Side-chain changes in a nanobody modelled against a Corynebacterium DUF4192 family protein

The target was a DUF4192 family protein from Corynebacterium: MTTELAKGYEHYLDRIARGEVTTTKFDQPALEQLAEYVAHTECRDLFFDRTPNKLEGQAWETIASQADSAHVRANAWCLAAFHTTEHKTIPHYIAMAQRAVPDHSLANMMSRIYEIATPYGFAHALARGGRSARELFEGRGFVLGLPTVTS

The starting nanobody, numbered sequentially along the chain, was: QVQLQESGGGLVQAGGSLRLSCAASGQTSSIDVVGWFRQAPGKEREFVALIFLEFGVTYYADSVQGRFTISRDNAETTVYLQMNSLKPEDTAVYYCAAQLKGSRTKLLEFDYWGQGTQVTVSS

Predicted structure:
Amino acid sequence: MTTELAKGYEHYLDRIARGEVTTTKFDQPALEQLAEYVAHTECRDLFFDRTPNKLEGQAWETIASQADSAHVRANAWCLAAFHTTEHKTIPHYIAMAQRAVPDHSLANMMSRIYEIATPYGFAHALARGGRSARELFEGRGFVLGLPTVTS
Amino acid sequence: QVQLQESGGGLVQAGGSLRLSCAASGQTSSIDVVGWFRQAPGKEREFVALIFLEFGVTYYADSVQGRFTISRDNAETTVYLQMNSLKPEDTAVYYCAAQLKGSRTKLLEFDYWGQGTQVTVSS
Repeated sequence: MTTELAKGYEHYLDRIARGEVTTTKFDQPALEQLAEYVAHTECRDLFFDRTPNKLEGQAWETIASQADSAHVRANAWCLAAFHTTEHKTIPHYIAMAQRAVPDHSLANMMSRIYEIATPYGFAHALARGGRSARELFEGRGFVLGLPTVTS
Repeated sequence: QVQLQESGGGLVQAGGSLRLSCAASGQTSSIDVVGWFRQAPGKEREFVALIFLEFGVTYYADSVQGRFTISRDNAETTVYLQMNSLKPEDTAVYYCAAQLKGSRTKLLEFDYWGQGTQVTVSS
């Protein structure tokens, strides 16, 4: 079940959020697995079902800076934008996502929400989207066609 | 082109509920955002709620947060506005509106509009 594997990496992100793990570099297998998960829309969206956290945002920024895939970089920049505790920096992260993938749909949506939202409203809308994705996921018996992680 | 049709309006007592529907037809696969707006007599049209169809993200005006819920059906051609705990201040003509994929306009600038459905909340 791919949701159980994603839950394992959510636990790792929880440790990061609590300051129990440095965010300057991940183990290569963990980085590759997170990159593979965030490349998939359903898994990406699950990672929004969280509370914004600066250290977790730095983890996503690190992934965004290092990943080879443009789509992985763009998705990770969007998660960094969600997690920033400084509302005024959100456009920077969105621009980085759009630079990686022009017309990136999630980044464009986030930019449009930013135009009208308060800081609370921005984060709340995205977290609700992540919660909705999880509920649909669990209701449908979600199966991700993720690549097998190599040893 | 896209055509939008609202339905479900009517008269309801304060504290009651209504569910509005917005049925889309035409080139519906090009729709990215559906929104609900309302306009009371003598007032400017105001934003109520919106939904981004791709991610399912919703956003609400402060005045309706917690009372109204925007959603869509499985076919994604009908969008609903569930209105609970209605107040006389919610009395207005309610419009649905759609914004197309690739639009670069401001989020609250919509390309297509329905004709409106009247909601009247008596005290």

All structures and changes in binding described here were computed, not measured.

The first variant changed E to Q at position 54, in the nanobody's CDR2, and was about level with the starting design by the score. E54 had only grazed target S105, whereas the neutral amide lay against it and formed a hydrogen bond, and binder F55 gained contact with target G130. These additions brought no evident advantage, and the starting design remained the template, the best design so far and the basis for further changes.

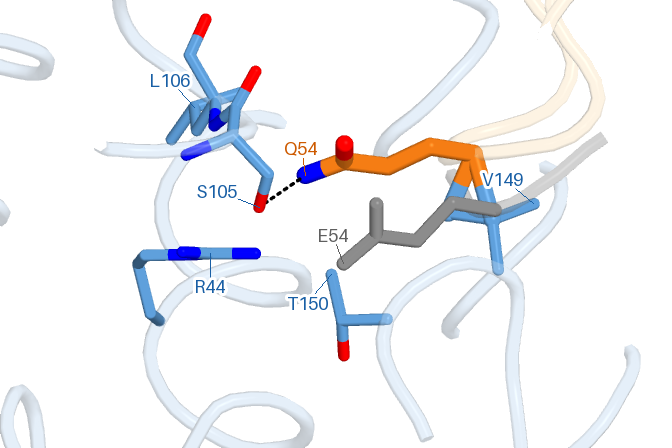
E to Q at position 54 is shown near target S105 and L106, with the old side chain gray, the new one orange and target residues blue. Here and below, any dashes link polar atoms that lie close in one sampled model; the discussion ignores those that don't recur across predictions.

Changing F to W at position 52, Y to W at position 59 and L to D at position 107 gave a poorer predicted binder. In the template, F52 of CDR2 lay against target M109, R112 and I113, Y59 against I116, A117 and G121, and L107 of CDR3 against R112 and I116. The variant could not be placed reliably. Larger rings and a new charge may have suited this largely hydrophobic surface badly.

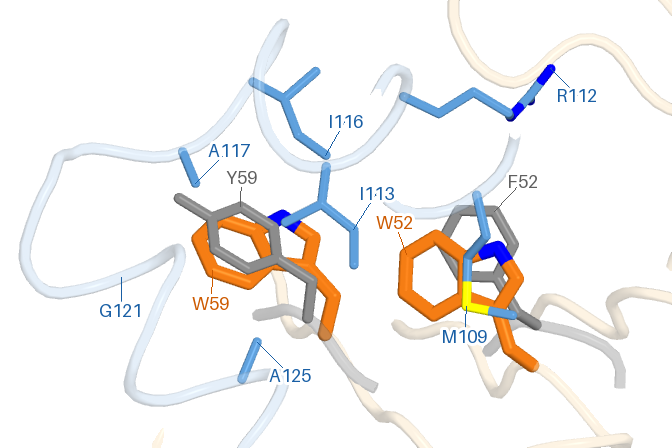
Y to W at position 59 and F to W at position 52 are shown with target M109, R112, I113 and I116.

With T to A at position 58, in CDR2, the nanobody was a far better predicted binder and became the template. Both residues only brushed target A125, although binder F55 gained contact with target L106. The smaller side chain may have let this version of the loop settle differently, but the contacts did not explain so large a gain.

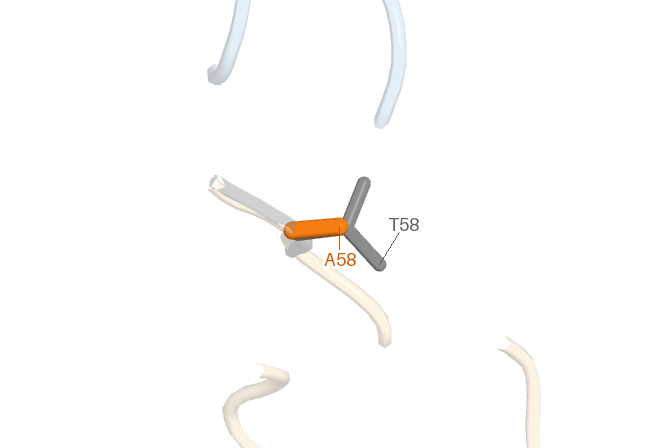
T to A at position 58 is shown with no target residue close enough to draw.

A variant combining V to F at position 57, T to S at position 105 and L to Y at position 108 was far inferior by the score. V57 had rested on target M109 and A125, while the ring reached L106, M109, L126 and G129. In CDR3, position 105 lost its faint contact with target R112, and position 108 stayed on target I116. Binder Y60 and Q65 gained hydrogen bonds to target R128 and H124, respectively. The broader interface left the decline unexplained.

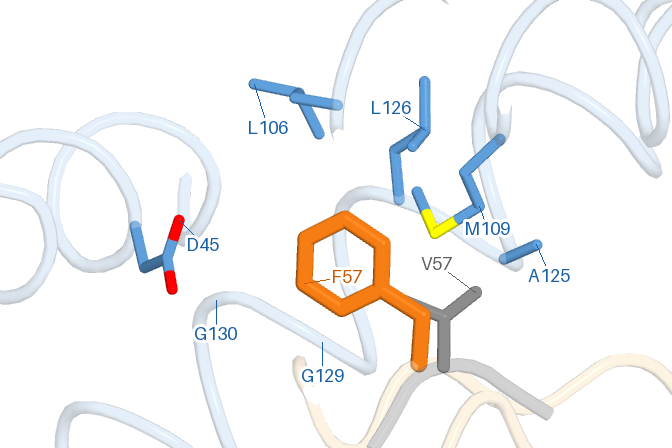
V to F at position 57 is shown among target L106, M109, L126 and G129.

Pairing V to Y at position 57 with L to M at position 107 left predicted binding about unchanged. The tyrosine lay against target D45, M109, L126 and G129 and hydrogen-bonded to D45. The methionine kept leucine's contacts with target R112 and I116 and added E115, including a backbone hydrogen bond. Binder F52 gained contact with target R112, but the template's hydrogen bond from binder E54 to target S105 disappeared, perhaps offsetting the gains. Neither change was kept.

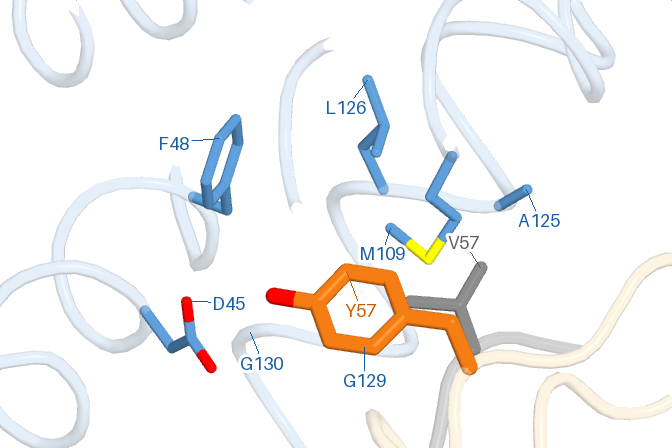
V to Y at position 57 is shown with target D45, M109, L126 and G129.

The change of A to V at position 58 produced a far poorer predicted binder. Valine made only glancing contact with target A125 and R128. Binder E54 lost its hydrogen bond to target S105, and binder F55 exchanged target S105 for D45. A branched, wholly nonpolar side chain may have disturbed the loop while offering the target little in return.

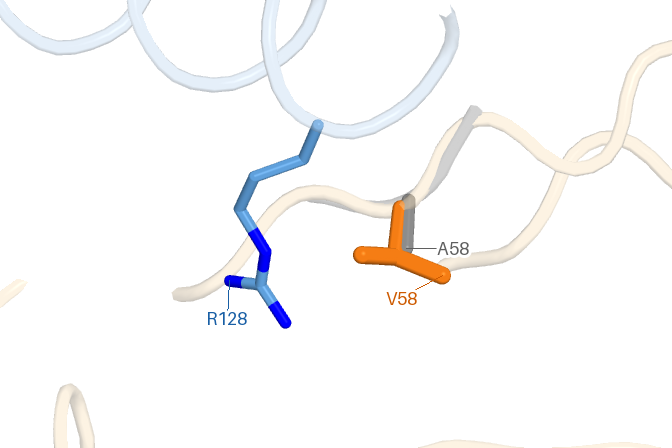
A to V at position 58 is shown beside target R128.

Changing Y to F at position 59 made the design far inferior by the score. Without its hydroxyl, the ring kept target I116 but traded A117 and G121 for I113 and A125. Binder F55 moved from target S105 and L106 to D45 and F48, and binder V57 lost target M109. The hydroxyl therefore seemed to help position CDR2, although no hydrogen bond was identified for it.

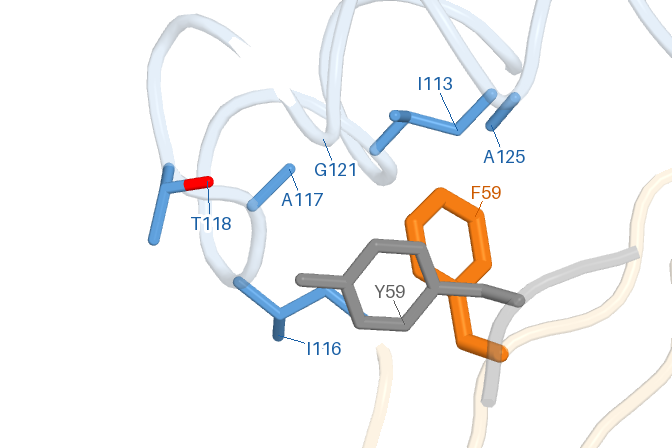
Y to F at position 59 is shown with target I113, I116, A117, G121 and A125.

The variant with V to D at position 33, F to Y at position 52 and V to D at position 57 was a far poorer predicted binder. V33, in CDR1, had barely reached target R112, while binder F52 and V57 both covered target M109. No dependable binding pose emerged. Burying a hydroxyl or carboxylate against methionine was plausibly costly, but the effects could not be separated.

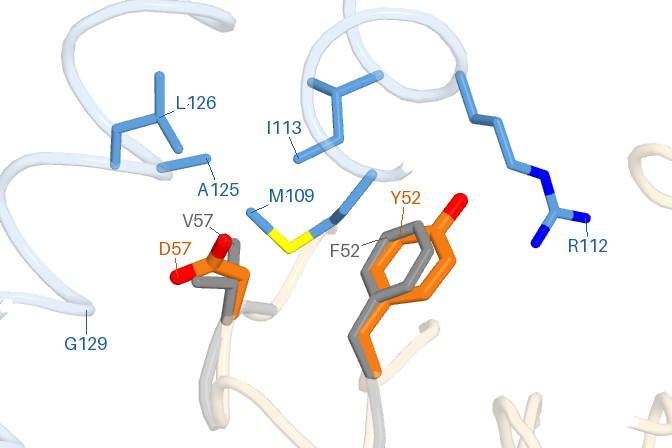
V to D at position 57 and F to Y at position 52 are laid onto the template's pose near target M109, I113 and A125.

Together, F to Y at position 55, A to T at position 58 and Q to D at position 99 were far inferior by the score. F55 had covered target S105, L106 and M109, A58 had skimmed target A125, and Q99 in CDR3 had hydrogen-bonded to target R112. Aspartate can pair with arginine, but it is shorter than glutamine and might not have reached. The modelled complex was too uncertain to single out a cause.

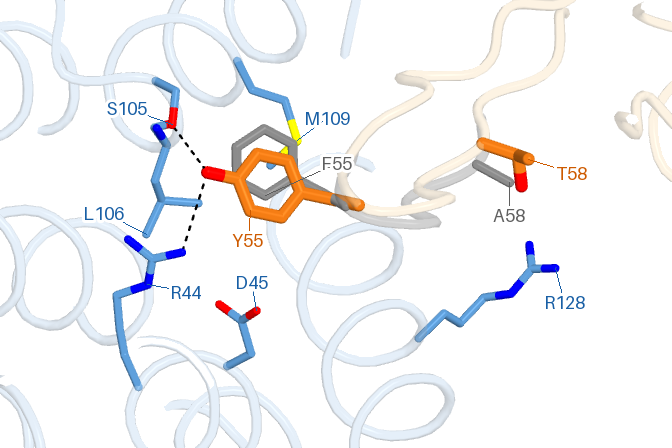
F to Y at position 55 and A to T at position 58 are shown with target S105, L106, M109 and R128.

Changing F to I at position 55 and G to L at position 56 yielded a poorer predicted binder. Isoleucine retained target L106 and M109 but not S105, which also lost its hydrogen bond from binder E54. Glycine had grazed target G129, and leucine added only marginal contact with S132 and L136. Either reduced coverage or the loss of glycine's backbone freedom could have been responsible.

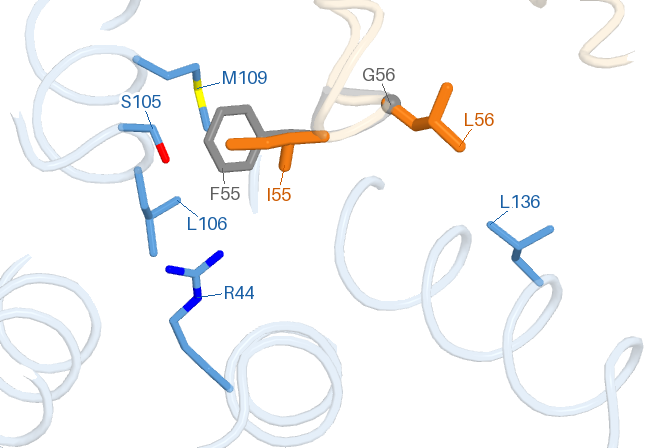
F to I at position 55 and G to L at position 56 are shown with target S105, L106, M109 and L136.

On its own, V to Y at position 57 roughly matched the template by the score and was not retained. Tyrosine again kept target M109, gave up A125, reached L126 and G129, and hydrogen-bonded to D45, whose carboxylate suits a hydroxyl donor. The bond from binder E54 to target S105 was again lost, suggesting an even trade.

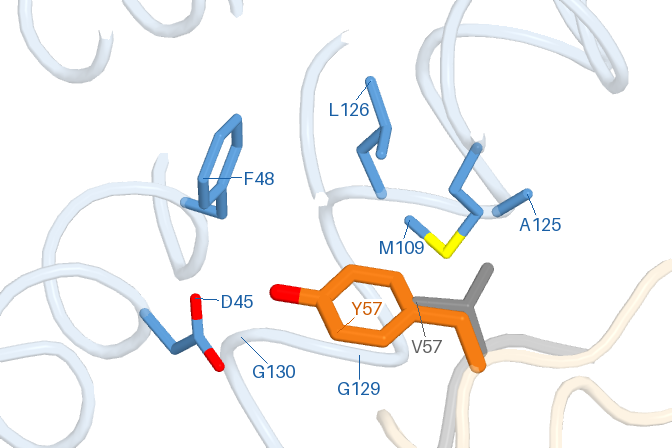
V to Y at position 57 is shown near target D45, F48, M109 and L126.

Combining F to Y at position 52, Y to F at position 59 and K to D at position 106 left the nanobody far inferior by the score. Binder F52 had covered target M109 and I113, and binder Y59 target I116, A117 and G121, while K106 in CDR3 only skimmed target R112. The variant's placement was unreliable. Removing the hydroxyl at position 59 had already been costly alone and probably contributed here.

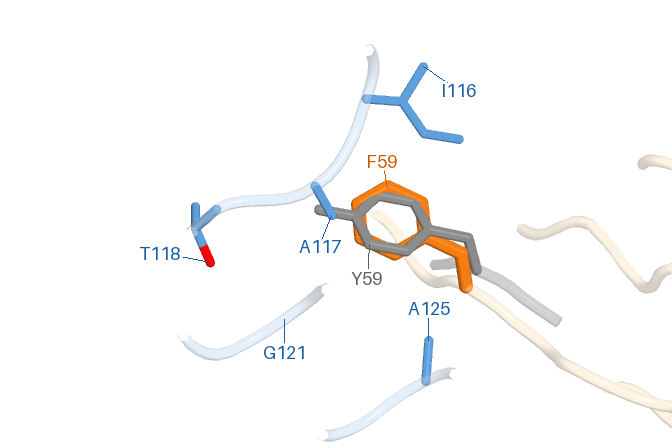
Y to F at position 59 is shown with target I116, A117, G121 and A125.

The single change of L to M at position 107 gave a far poorer predicted binder. Methionine still lay on target R112 and I116 and added the contact and backbone hydrogen bond with E115, so the contacts did not account for the drop. No such penalty had appeared alongside binder Y57, which suggested that the two changes did not act independently.

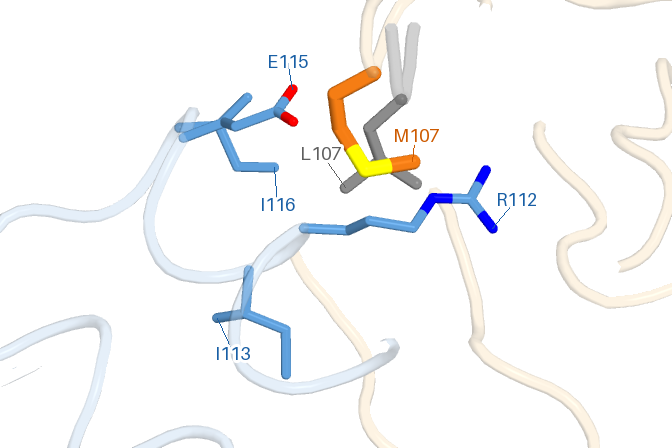
L to M at position 107 is shown with target R112, E115 and I116.

With F to M at position 55, V to Y at position 57 and L to M at position 107, the variant was a better predicted binder and became the template. M55 kept the ring's contacts with target S105, L106 and M109, while Y57 and M107 again bonded to target D45 and E115. Binder F52 gained target R112, and binder E54 lost its bond to target S105. Because Y57 with M107 had been neutral, M55 appeared to tip the balance, perhaps because a flexible chain fitted better beside the bulky tyrosine.

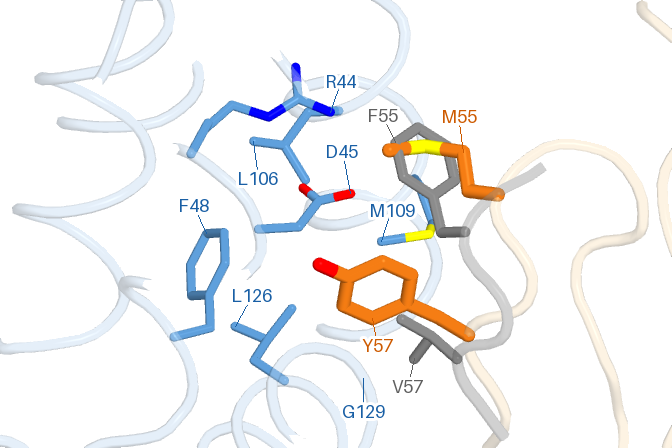
V to Y at position 57 and F to M at position 55 are shown with target D45, L106, M109 and L126.

Changing only F to Y at position 52 made a far poorer predicted binder. Phenylalanine had sat against target M109, R112 and I113, and with tyrosine no trustworthy complex was obtained. This snug, mostly nonpolar site probably had neither room nor a partner for a hydroxyl.

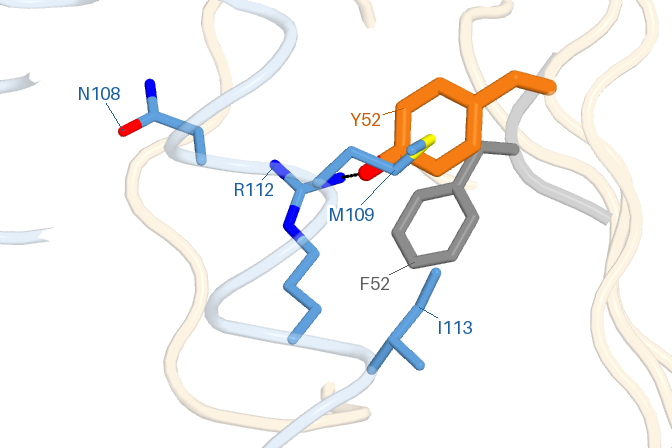
F to Y at position 52 is shown with target N108, M109, R112 and I113.

A variant carrying F to W at position 52, M to L at position 55 and Y to T at position 57 was far inferior by the score. All three original residues touched target M109, and the replacements gave no reliable pose. Tryptophan may have been too large, and threonine too short to reach target D45.

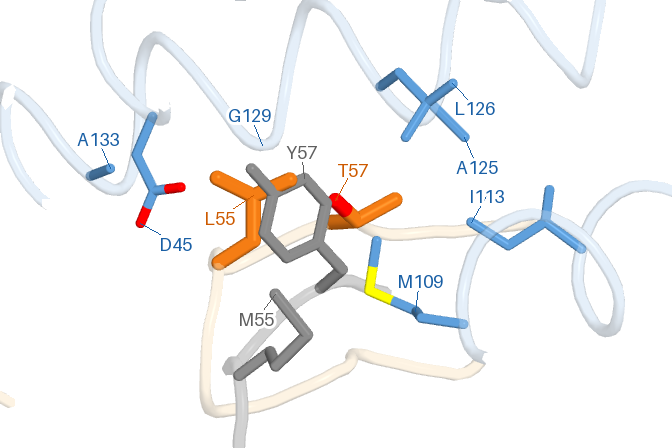
Y to T at position 57 and M to L at position 55 are shown with target D45, M109 and L126.

Changing F to L at position 52 and Y to L at position 59 produced a far poorer predicted binder. The rings had spanned the target surface from M109 to G121, and without them the nanobody's position was uncertain. Hydrophobicity alone seemed insufficient at one or both sites.

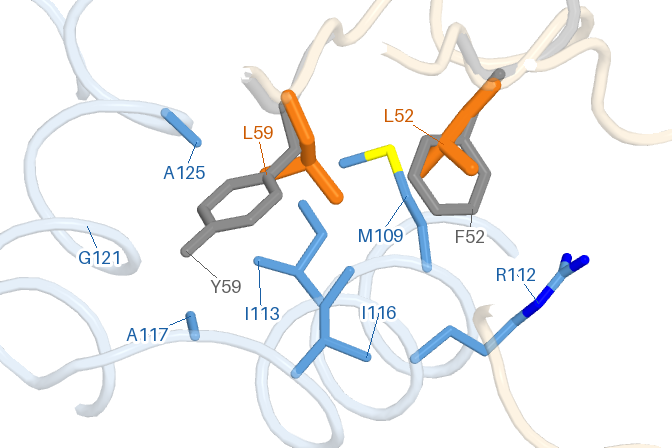
Y to L at position 59 and F to L at position 52 are laid onto the template's pose near target M109, I113 and I116.

Pairing A to T at position 58 with D to E at position 111 was superior by the score, and both changes were kept. Alanine had merely brushed target A125, whereas threonine now made side-chain and backbone hydrogen bonds with target R128. Position 111, in CDR3, had no consistent target contact before or after. Binder T105 gained a backbone hydrogen bond to target R112, and binder D32 lost its salt bridge there. The altered CDR2 may have presented threonine differently than at the start, but neither change was isolated in this template.

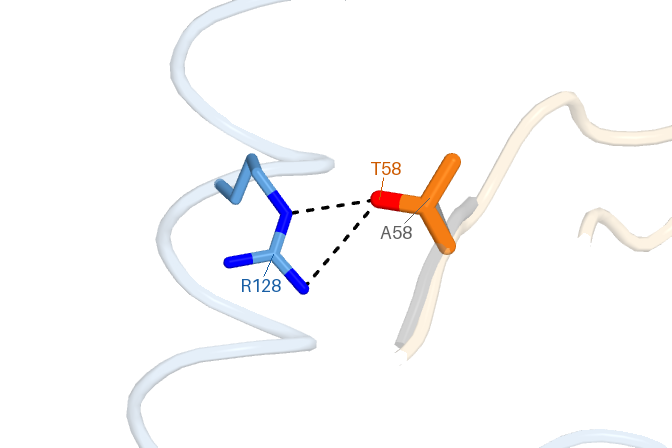
A to T at position 58 is shown beside target R128.

This last variant was the best overall, a far better predicted binder than the start, differing from it by M55, Y57, M107 and E111: QVQLQESGGGLVQAGGSLRLSCAASGQTSSIDVVGWFRQAPGKEREFVALIFLEMGYTYYADSVQGRFTISRDNAETTVYLQMNSLKPEDTAVYYCAAQLKGSRTKMLEFEYWGQGTQVTVSS

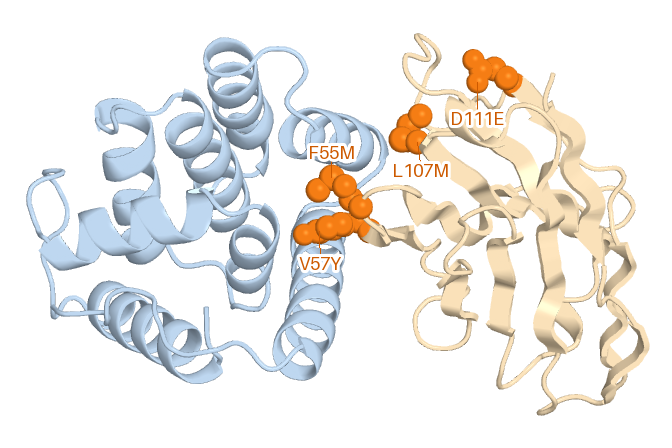
The final complex is shown with the target pale blue, the binder pale orange and side chains that differ from the start as orange spheres.

The predictions favored a CDR2 that covered the target's hydrophobic helical surface, with phenylalanine at position 52 on target M109 and I113 and tyrosine at position 59 on target I116, A117 and G121. Flexible M55 on target L106, Y57 donating a hydrogen bond to target D45, and M107 beside target E115 were favored as a set, although neither Y57 nor M107 helped alone. Position 58 suited alanine or, in the final context, threonine bonded to target R128. In CDR3, polar Q99 and the T105 backbone engaged target R112, while nonpolar residues at positions 107 and 108 covered target I116. The predictions argued against adding a hydroxyl at position 52, removing the one at position 59, or placing valine at position 58. Variants with tryptophan or leucine at positions 52 and 59, or new aspartates at the interface, also fared badly, though these were tested only in combinations.